# Nanobody variants against a Trm112 family protein

The target is a Trm112 family protein from Planctomycetales bacterium, and the binder is a nanobody.

Target sequence: MDDQWLATLRCPVSGQNLRRMTGDEHRALNEQIVAGTVFTRVGTRVQQPIDDGLCTLDGNWLYPIVAAIPQLVAAEAIELTARQSASPPVPDNSMKEVRER

Starting nanobody: DVQLVESGGGSVQAGGSLRLSCAASGKTFTLNIMGWFRQAPGKEREGVAAGDRNGGSTYYADSVKGRFTVSLDNAENTVYLQMNSLKPEDTALYYCAAALFRLGLGSDPSYYNYWGQGTQVTVSS

A model of the two together, with the target as the first chain:
Amino acid sequence: MDDQWLATLRCPVSGQNLRRMTGDEHRALNEQIVAGTVFTRVGTRVQQPIDDGLCTLDGNWLYPIVAAIPQLVAAEAIELTARQSASPPVPDNSMKEVRER
Amino acid sequence: DVQLVESGGGSVQAGGSLRLSCAASGKTFTLNIMGWFRQAPGKEREGVAAGDRNGGSTYYADSVKGRFTVSLDNAENTVYLQMNSLKPEDTALYYCAAALFRLGLGSDPSYYNYWGQGTQVTVSS
């Protein structure tokens, strides 16, 4: 995959530049997909492990690559943060601290 | 790959304080969550505290709220656990843990991809 074409791609949700996910990220994401804990932006559960993907530099969104073609579809973006509005958070959401470093 | 190295464990009397540190090395730019778990003899490993490097969100177990503070130094790829007002029931092996994805913030160890070897904390009454 040519790095020059990657530089022309933008996240359809946030407009950010994209990078190739690392091998560790690939393995970890697929383990979570198999566990049933990974969802798209619109709340659809991701049911199949992915072969490869591109993620935003802030680590919030990921897009699968299928047959060498990035699937840059805003509704199908894989959400790498906890969902707040489409699915209930973990029941103990009051455990968050307000203080930051 | 990512490696985590803990330090700062030891023995203190009840009411005392300790500060644990955990330095990450390797491909640390991929880490979004750093935090702490603990395991006492005969008990399951439990989440203690964790922080999101990018969003400022934190997690604390109910048993440590108000006594423990997690903080992150992103420039040094280091997470700290300040433990105040320690109790004998805080005695445990404390593990540093890190997660690749922000959706893992919390107490579920299955979201954490890297683990340190642990540092012992012993609180005598």

The structures are models, and whether each change strengthens, weakens or preserves binding was likewise judged by computation, not measured.

## 1. Y114D

Y114D, applied to the starting nanobody, is predicted to yield a looser binder of the target. Y114 sits in CDR3, where its side chain hydrogen-bonds to the target's D24 and packs against it. With aspartate there, the model no longer places the residue confidently, so no replacement contact can be read. The likely problem is charge: the new acid would face an acid on the target, and the tyrosine ring is gone. The starting design remains the parent.

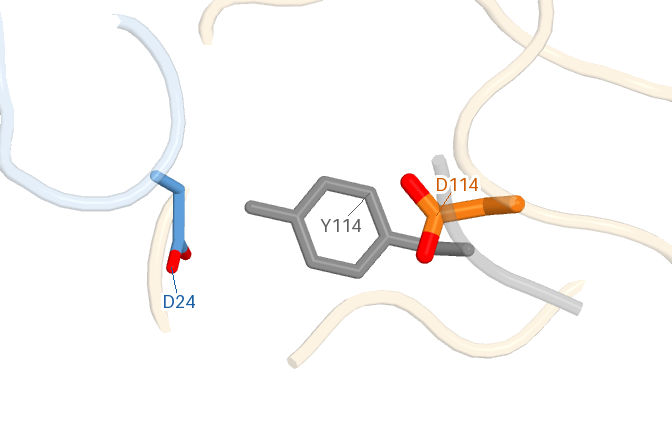
Close-up of Y114D, with the old side chain in gray, the new one in orange and the target's D24 in blue. These views use one predicted model apiece and draw its polar contacts as dashes; only those that persist from model to model count as bonds in the text.

## 2. F101Y

Here's my read on F101Y: probably a loss in affinity, going by the computed ranking. F101 is a CDR3 residue whose ring packs on the target's E25, A28, L29 and L80, a largely nonpolar surface. Tyrosine keeps the ring and adds a hydroxyl, but the model gives no dependable placement for it. My inference is that the extra polar group is poorly suited to a spot lined by A28, L29 and L80. The parent keeps F101.

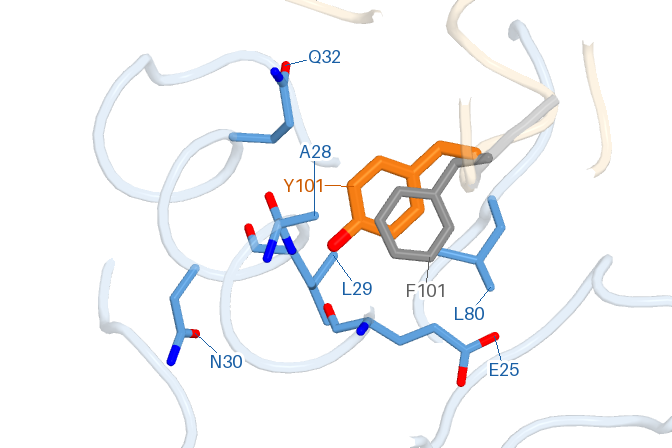
Close-up of F101Y, the variant laid onto the earlier design's pose, with target residues E25, A28, L29, N30, Q32 and L80.

## 3. L100D

The predicted affinity conferred by L100D trails that of the parent. L100, next to F101 in CDR3, packs its nonpolar side chain on the target's D24 and E25. Aspartate is smaller and negatively charged, and its position in the modelled complex is uncertain. Putting a third acid beside D24 and E25 probably brings repulsion where the leucine had packed without any charge. The mutation is dropped.

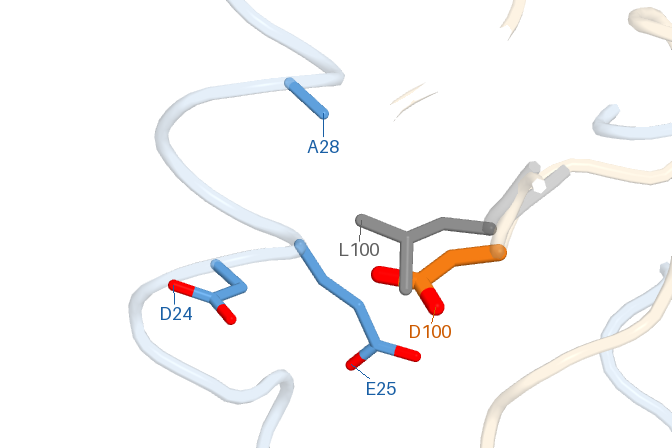
Close-up of L100D, the variant laid onto the earlier design's pose, with target residues D24, E25 and A28.

## 4. T30L

Introducing T30L is expected to lower binding to the target. T30 lies in CDR1, and in the parent it packs on the target's E25. Leucine is bulkier and wholly nonpolar, and the model does not settle on a reliable pose for it. The added size may simply fit badly beside E25, though without a trusted contact this stays a tentative reading. T30 stays in the parent.

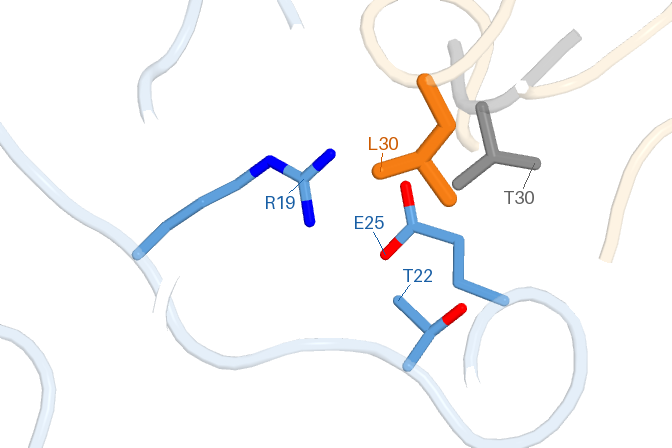
Close-up of T30L, with target residues R19, T22 and E25.

## 5. G106R

Mutation: G106R. Predicted binding call: greatly improved relative to the parent. G106 is in CDR3 but has no steady contact with the target, and neither does the arginine that replaces it. What changes is the pose, which shifts as a whole. F29 now also packs on the target's T22, the R102 side chain gains a hydrogen bond to the backbone of D58, and L103 packs on Q32. In exchange, L103 loses its backbone-to-backbone hydrogen bond with L80. The benefit seems to come through these neighbors, but the contacts do not show how R106 brings it about. G106R is carried forward, and the parent now has R106.

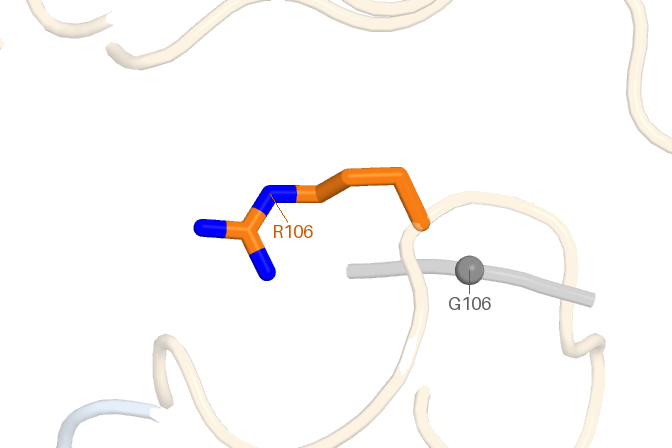
Close-up of G106R, where no target residue is close enough to be drawn.

## 6. F101H

F101H, applied to the new parent, is predicted to yield a much looser binder of the target. F101 still packs on the target's E25, A28, L29 and L80. Histidine is also aromatic, but it is smaller and more polar, and the model cannot place it with confidence. As with tyrosine at this position, the added polarity is a plausible reason, since most of the surface here is nonpolar. The parent is unchanged.

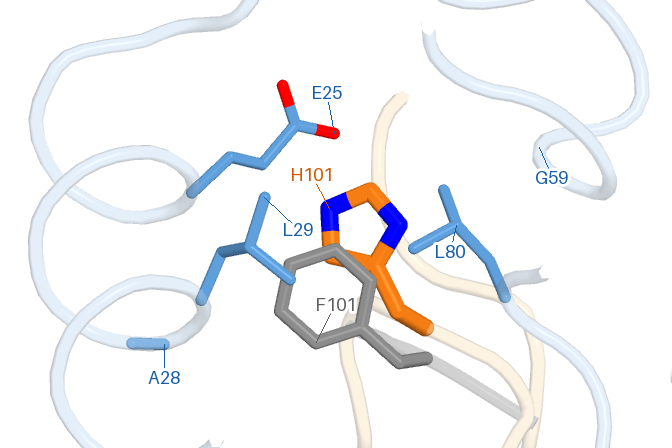
Close-up of F101H, the variant laid onto the earlier design's pose, with target residues E25, A28, L29, G59 and L80.

## 7. T30Y

Here's my read on T30Y: probably a large loss in affinity, as the modelling has it. This is the CDR1 threonine that packs on the target's E25. Tyrosine keeps a hydroxyl but adds a big ring, and its modelled position is not trustworthy. Leucine at 30 was also predicted to be worse. Size is what the two replacements share, so a lack of room beside E25 is the simplest inference. Threonine is retained.

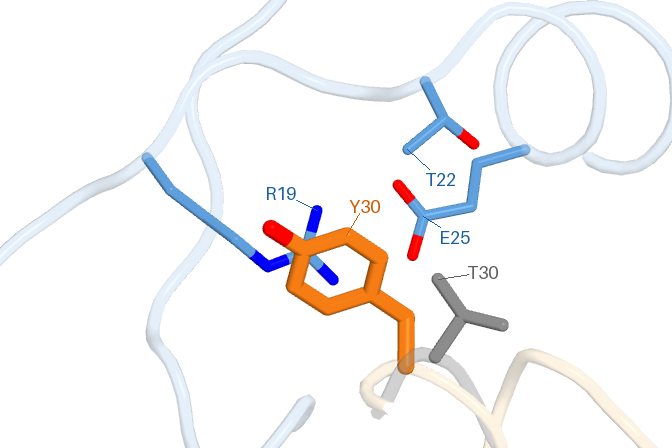
Close-up of T30Y, with target residues R19, T22 and E25.

## 8. Y114V

The predicted affinity conferred by Y114V falls far short of the parent's. In the current parent, Y114 in CDR3 makes a hydrogen bond to the target's D24. Valine has no polar group in its side chain, so it cannot make that bond, and the model offers no firm placement for it. Losing the hydroxyl probably matters here. Unlike aspartate at this position, valine brings no charge, so repulsion cannot be the whole story of residue 114. The tyrosine stays.

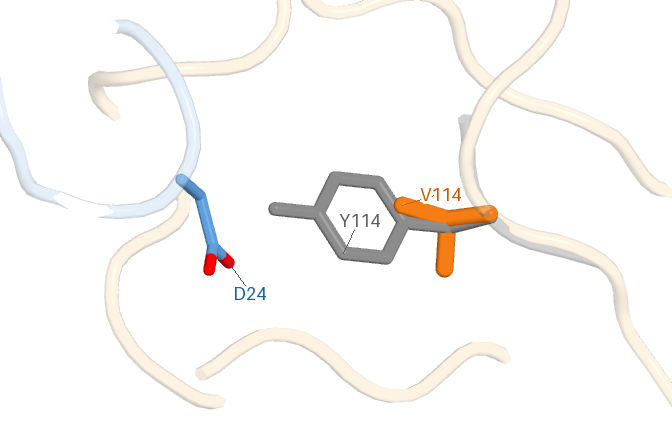
Close-up of Y114V, the variant laid onto the earlier design's pose, with target residue D24.

## 9. F29R

Introducing F29R is expected to lower binding to the target severely. F29, in CDR1, packs its ring on the target's R19 and T22. Arginine removes the ring and adds a positive charge, and no reliable pose emerges for it. Like charges are the probable trouble, because the new arginine would sit near the target's R19. An aromatic ring can lie against an arginine without that penalty. F29 remains in the parent.

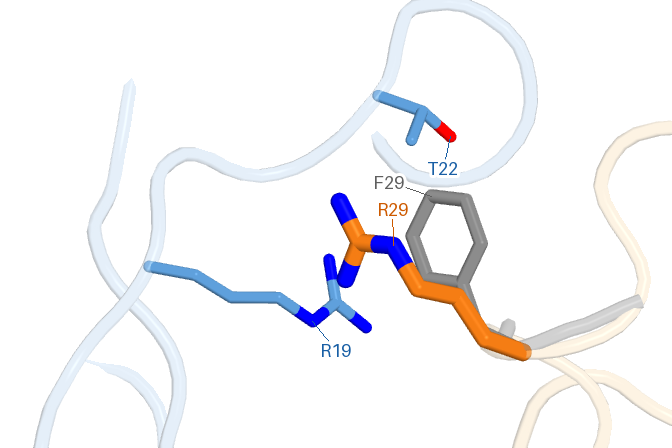
Close-up of F29R, the variant laid onto the earlier design's pose, with target residues R19 and T22.

## 10. L103T

Mutation: L103T. Predicted binding call: far weaker relative to the parent. L103, in CDR3, packs on the target's Q32 and L80. Threonine does find a modelled position: it hydrogen-bonds to Q32 and still packs on L80. The pose shifts, however, and F29 loses its packing on T22. The new hydrogen bond evidently does not make up for the change, perhaps because threonine offers less nonpolar surface than leucine. The parent keeps L103.

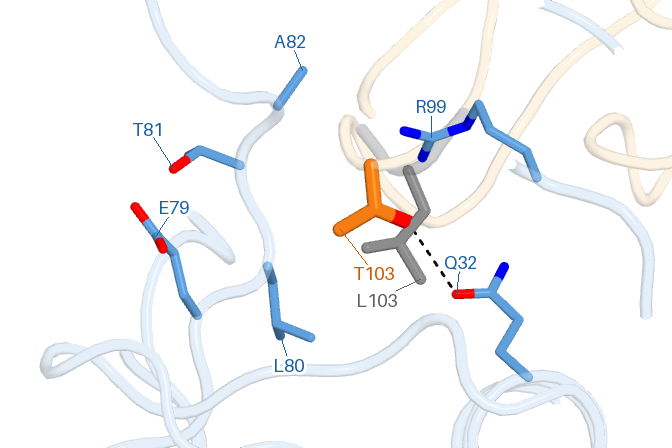
Close-up of L103T, the old binder laid onto the new pose, with target residues Q32, E79, L80, T81, A82 and R99.

## 11. N113Y

N113Y, applied to the parent, is predicted to yield a far looser binder of the target. N113 is near the end of CDR3 and has only a marginal contact with the target's A28. Tyrosine is much larger, and the model is unsure where it goes. A bulky ring may crowd a place where the asparagine only grazes the target. That is an inference from size alone, as there is no dependable new contact to support it. N113 stays.

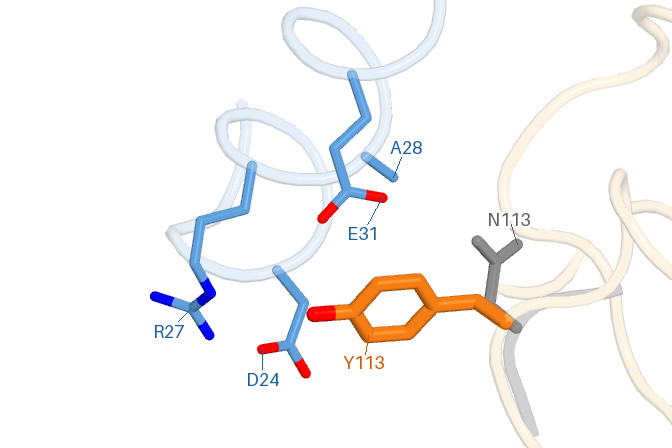
Close-up of N113Y, with target residues D24, R27, A28 and E31.

## 12. L103Q

Here's my read on L103Q: probably a heavy loss in affinity, by the same computed judgment. The leucine packs on the target's Q32 and L80. Glutamine is similar in length but polar, and the model has no settled position for it. Trading a nonpolar side chain for a polar one beside L80 is the likely cost, in line with the threonine result at this position. The parent still has L103.

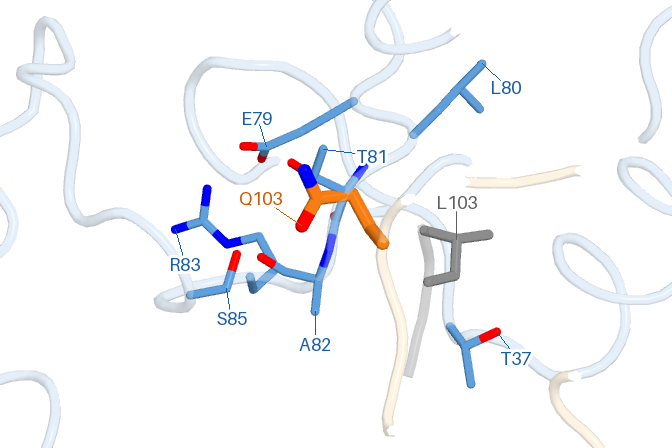
Close-up of L103Q, the variant laid onto the earlier design's pose, with target residues T37, E79, L80, T81, A82, R83 and S85.

## 13. L100Y

The predicted affinity conferred by L100Y trails that of the parent by a wide margin. L100 packs on the target's D24 and E25, as it did in the starting design. Tyrosine is larger and carries a hydroxyl, but its modelled placement cannot be relied on. Charge may account for the failure of aspartate here, but not for this one. The greater bulk of the ring is the more natural suspect. Leucine is retained.

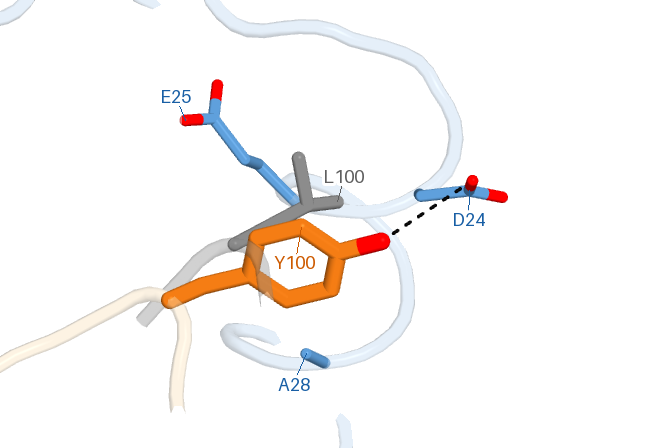
Close-up of L100Y, with target residues D24, E25 and A28.

## 14. L105P

Introducing L105P is expected to raise binding to the target. Residue 105 is in CDR3, beside R106, and neither the leucine nor the proline touches the target steadily. The one recorded gain is elsewhere: Y114 now packs on the target's D24 as well as hydrogen-bonding to it. That extra packing fits the improvement, but the contacts do not explain how a change at 105 produces it. L105P is carried forward, so the parent now has P105 and R106.

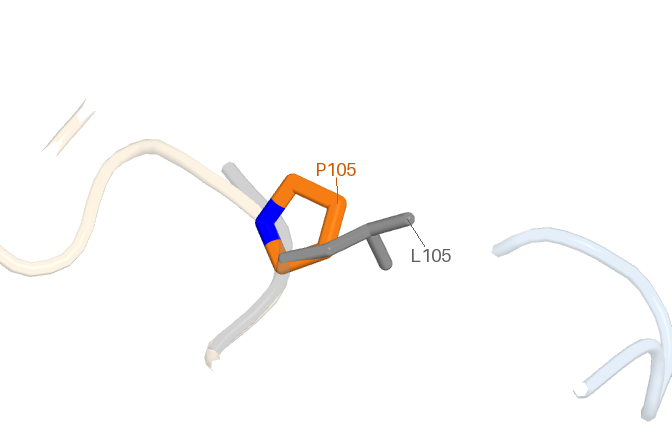
Close-up of L105P, the old binder laid onto the new pose, where no target residue is close enough to be drawn.

## 15. F101M

Mutation: F101M. Predicted binding call: much weakened relative to the parent. F101 packs on the target's E25, A28, L29 and L80. Methionine is nonpolar too, so polarity is not the objection this time, yet the model fails to position it with confidence. What it lacks is the aromatic ring. Together with the tyrosine and histidine results, this suggests that the site favors a side chain both aromatic and nonpolar. F101 stays.

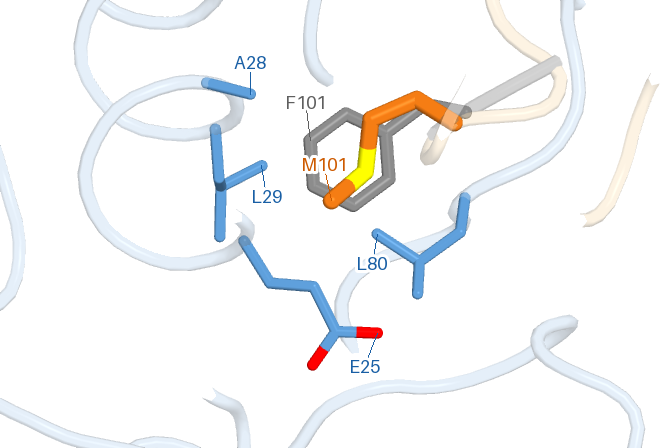
Close-up of F101M, with target residues E25, A28, L29 and L80.

## 16. N32R

N32R, applied to the parent, is predicted to yield a tighter binder of the target. N32, in CDR1, only skims the target's D58 and G59. The arginine reaches a hydrogen bond with N60, and the pose shifts. There is a price: the R102 side chain gives up its hydrogen bonds to N60 and to the backbone of D58. A tally of hydrogen bonds therefore does not explain the gain. A positive charge in the neighborhood of D58 may help. N32R is carried forward, joining P105 and R106 in the parent.

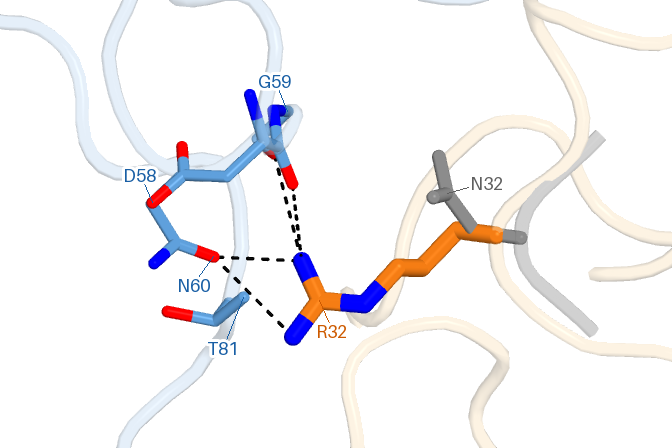
Close-up of N32R, with target residues D58, G59, N60 and T81.

## 17. Y59R

Here's my read on Y59R: probably no real difference in affinity, according to the model. Y59 is in CDR2 and has no steady contact with the target. The arginine does gain one, packing on the target's M95, but the pose shifts and the binder's D1 loses its packing on D24. One contact gained and one lost is consistent with an even result. With no predicted advantage, the mutation is not carried forward, and Y59 stays.

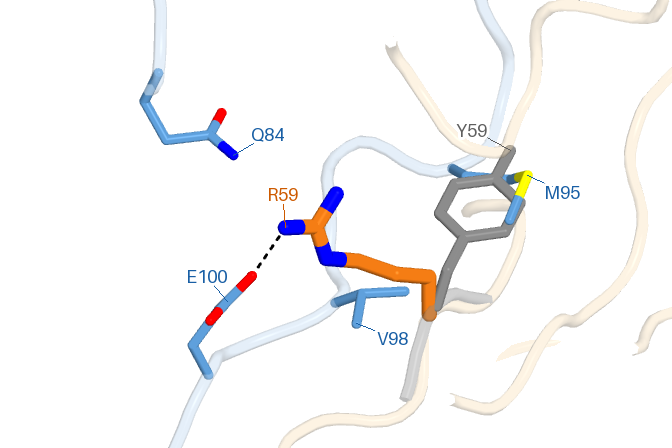
Close-up of Y59R, the old binder laid onto the new pose, with target residues Q84, M95, V98 and E100.

## 18. G104I

The predicted affinity conferred by G104I trails far behind that of the parent. G104 is in CDR3, right after L103, and comes only lightly against the target's A82. Isoleucine adds a branched side chain where there was none, and the model cannot say with confidence where it lies. The added bulk probably disturbs a close fit between the loop and the target. Glycine is kept.

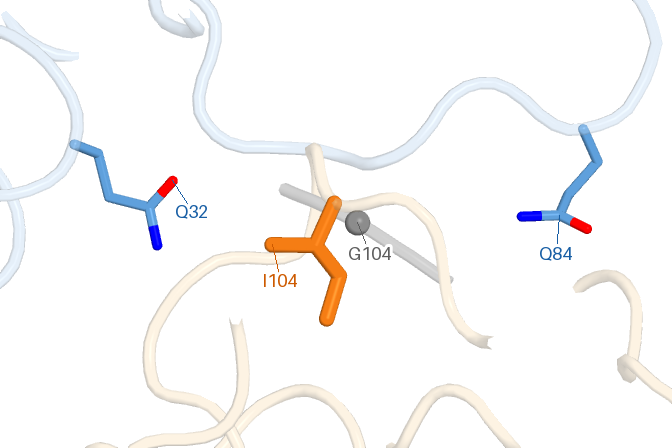
Close-up of G104I, with target residues Q32 and Q84.

## 19. L103F

Introducing L103F is expected to lower binding to the target sharply. The leucine packs on the target's Q32 and L80. Phenylalanine keeps both of those contacts and adds L29 and V38, while Y114 loses its packing on D24. On contacts alone this looks like a fair trade, so they do not explain so large a drop. The ring's greater size may strain the fit, but that is a guess. The parent keeps L103.

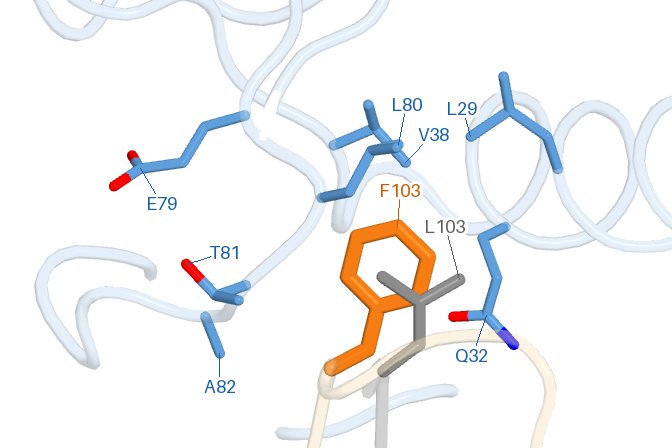
Close-up of L103F, with target residues L29, Q32, V38, E79, L80, T81 and A82.

## The final design

The best design overall is the starting nanobody with N32R, L105P and G106R. It is predicted to bind far better than the start, and its modelled interface is confident.

Final nanobody: DVQLVESGGGSVQAGGSLRLSCAASGKTFTLRIMGWFRQAPGKEREGVAAGDRNGGSTYYADSVKGRFTVSLDNAENTVYLQMNSLKPEDTALYYCAAALFRLGPRSDPSYYNYWGQGTQVTVSS

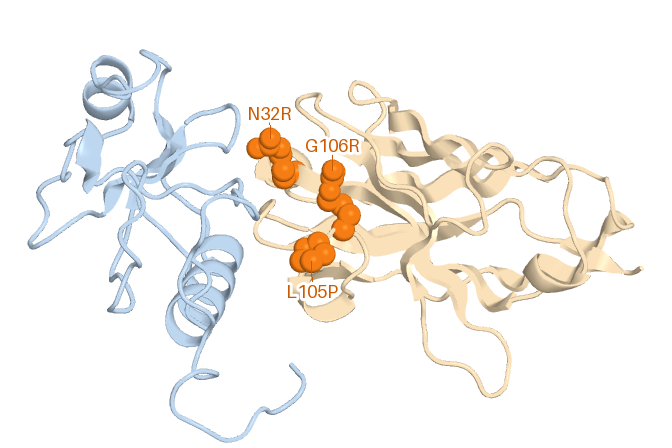
The whole final complex, with the target in pale blue, the binder in pale orange and the side chains that differ from the start as orange spheres.

## What this target wants from a binder

The predictions favor a CDR3-led interface, supported by CDR1. At its center, binder F101 packs on the target's E25, A28, L29 and L80. Tyrosine, histidine and methionine all fare worse there, so keep a nonpolar aromatic.

L103 should stay leucine. Polar threonine and glutamine are disfavored, and so is the larger phenylalanine, despite its extra contacts. L100, against the target's D24 and E25, also favors leucine over either an acid or a bulky tyrosine.

Near D24, Y114 offers both a ring and a hydrogen bond. Neither aspartate nor valine replaces it, and new negative charge on this acidic side of the target is best avoided. T30 should stay small beside E25. F29 should stay aromatic, since arginine in its place would face the target's R19.

Leave G104 and N113 alone, as larger side chains there are predicted to cost a great deal. Position 59 looks tolerant, at least of arginine.

The gains come from arginine at 32, near the target's D58 and N60, and from proline at 105 and arginine at 106, which touch nothing steadily. Each helped when it was added, but the last two suggest only that the loop's makeup away from the contact surface matters, not why. R102, N54 and Y111 also contact the target in the final model, but no substitution tested them, so their importance remains open.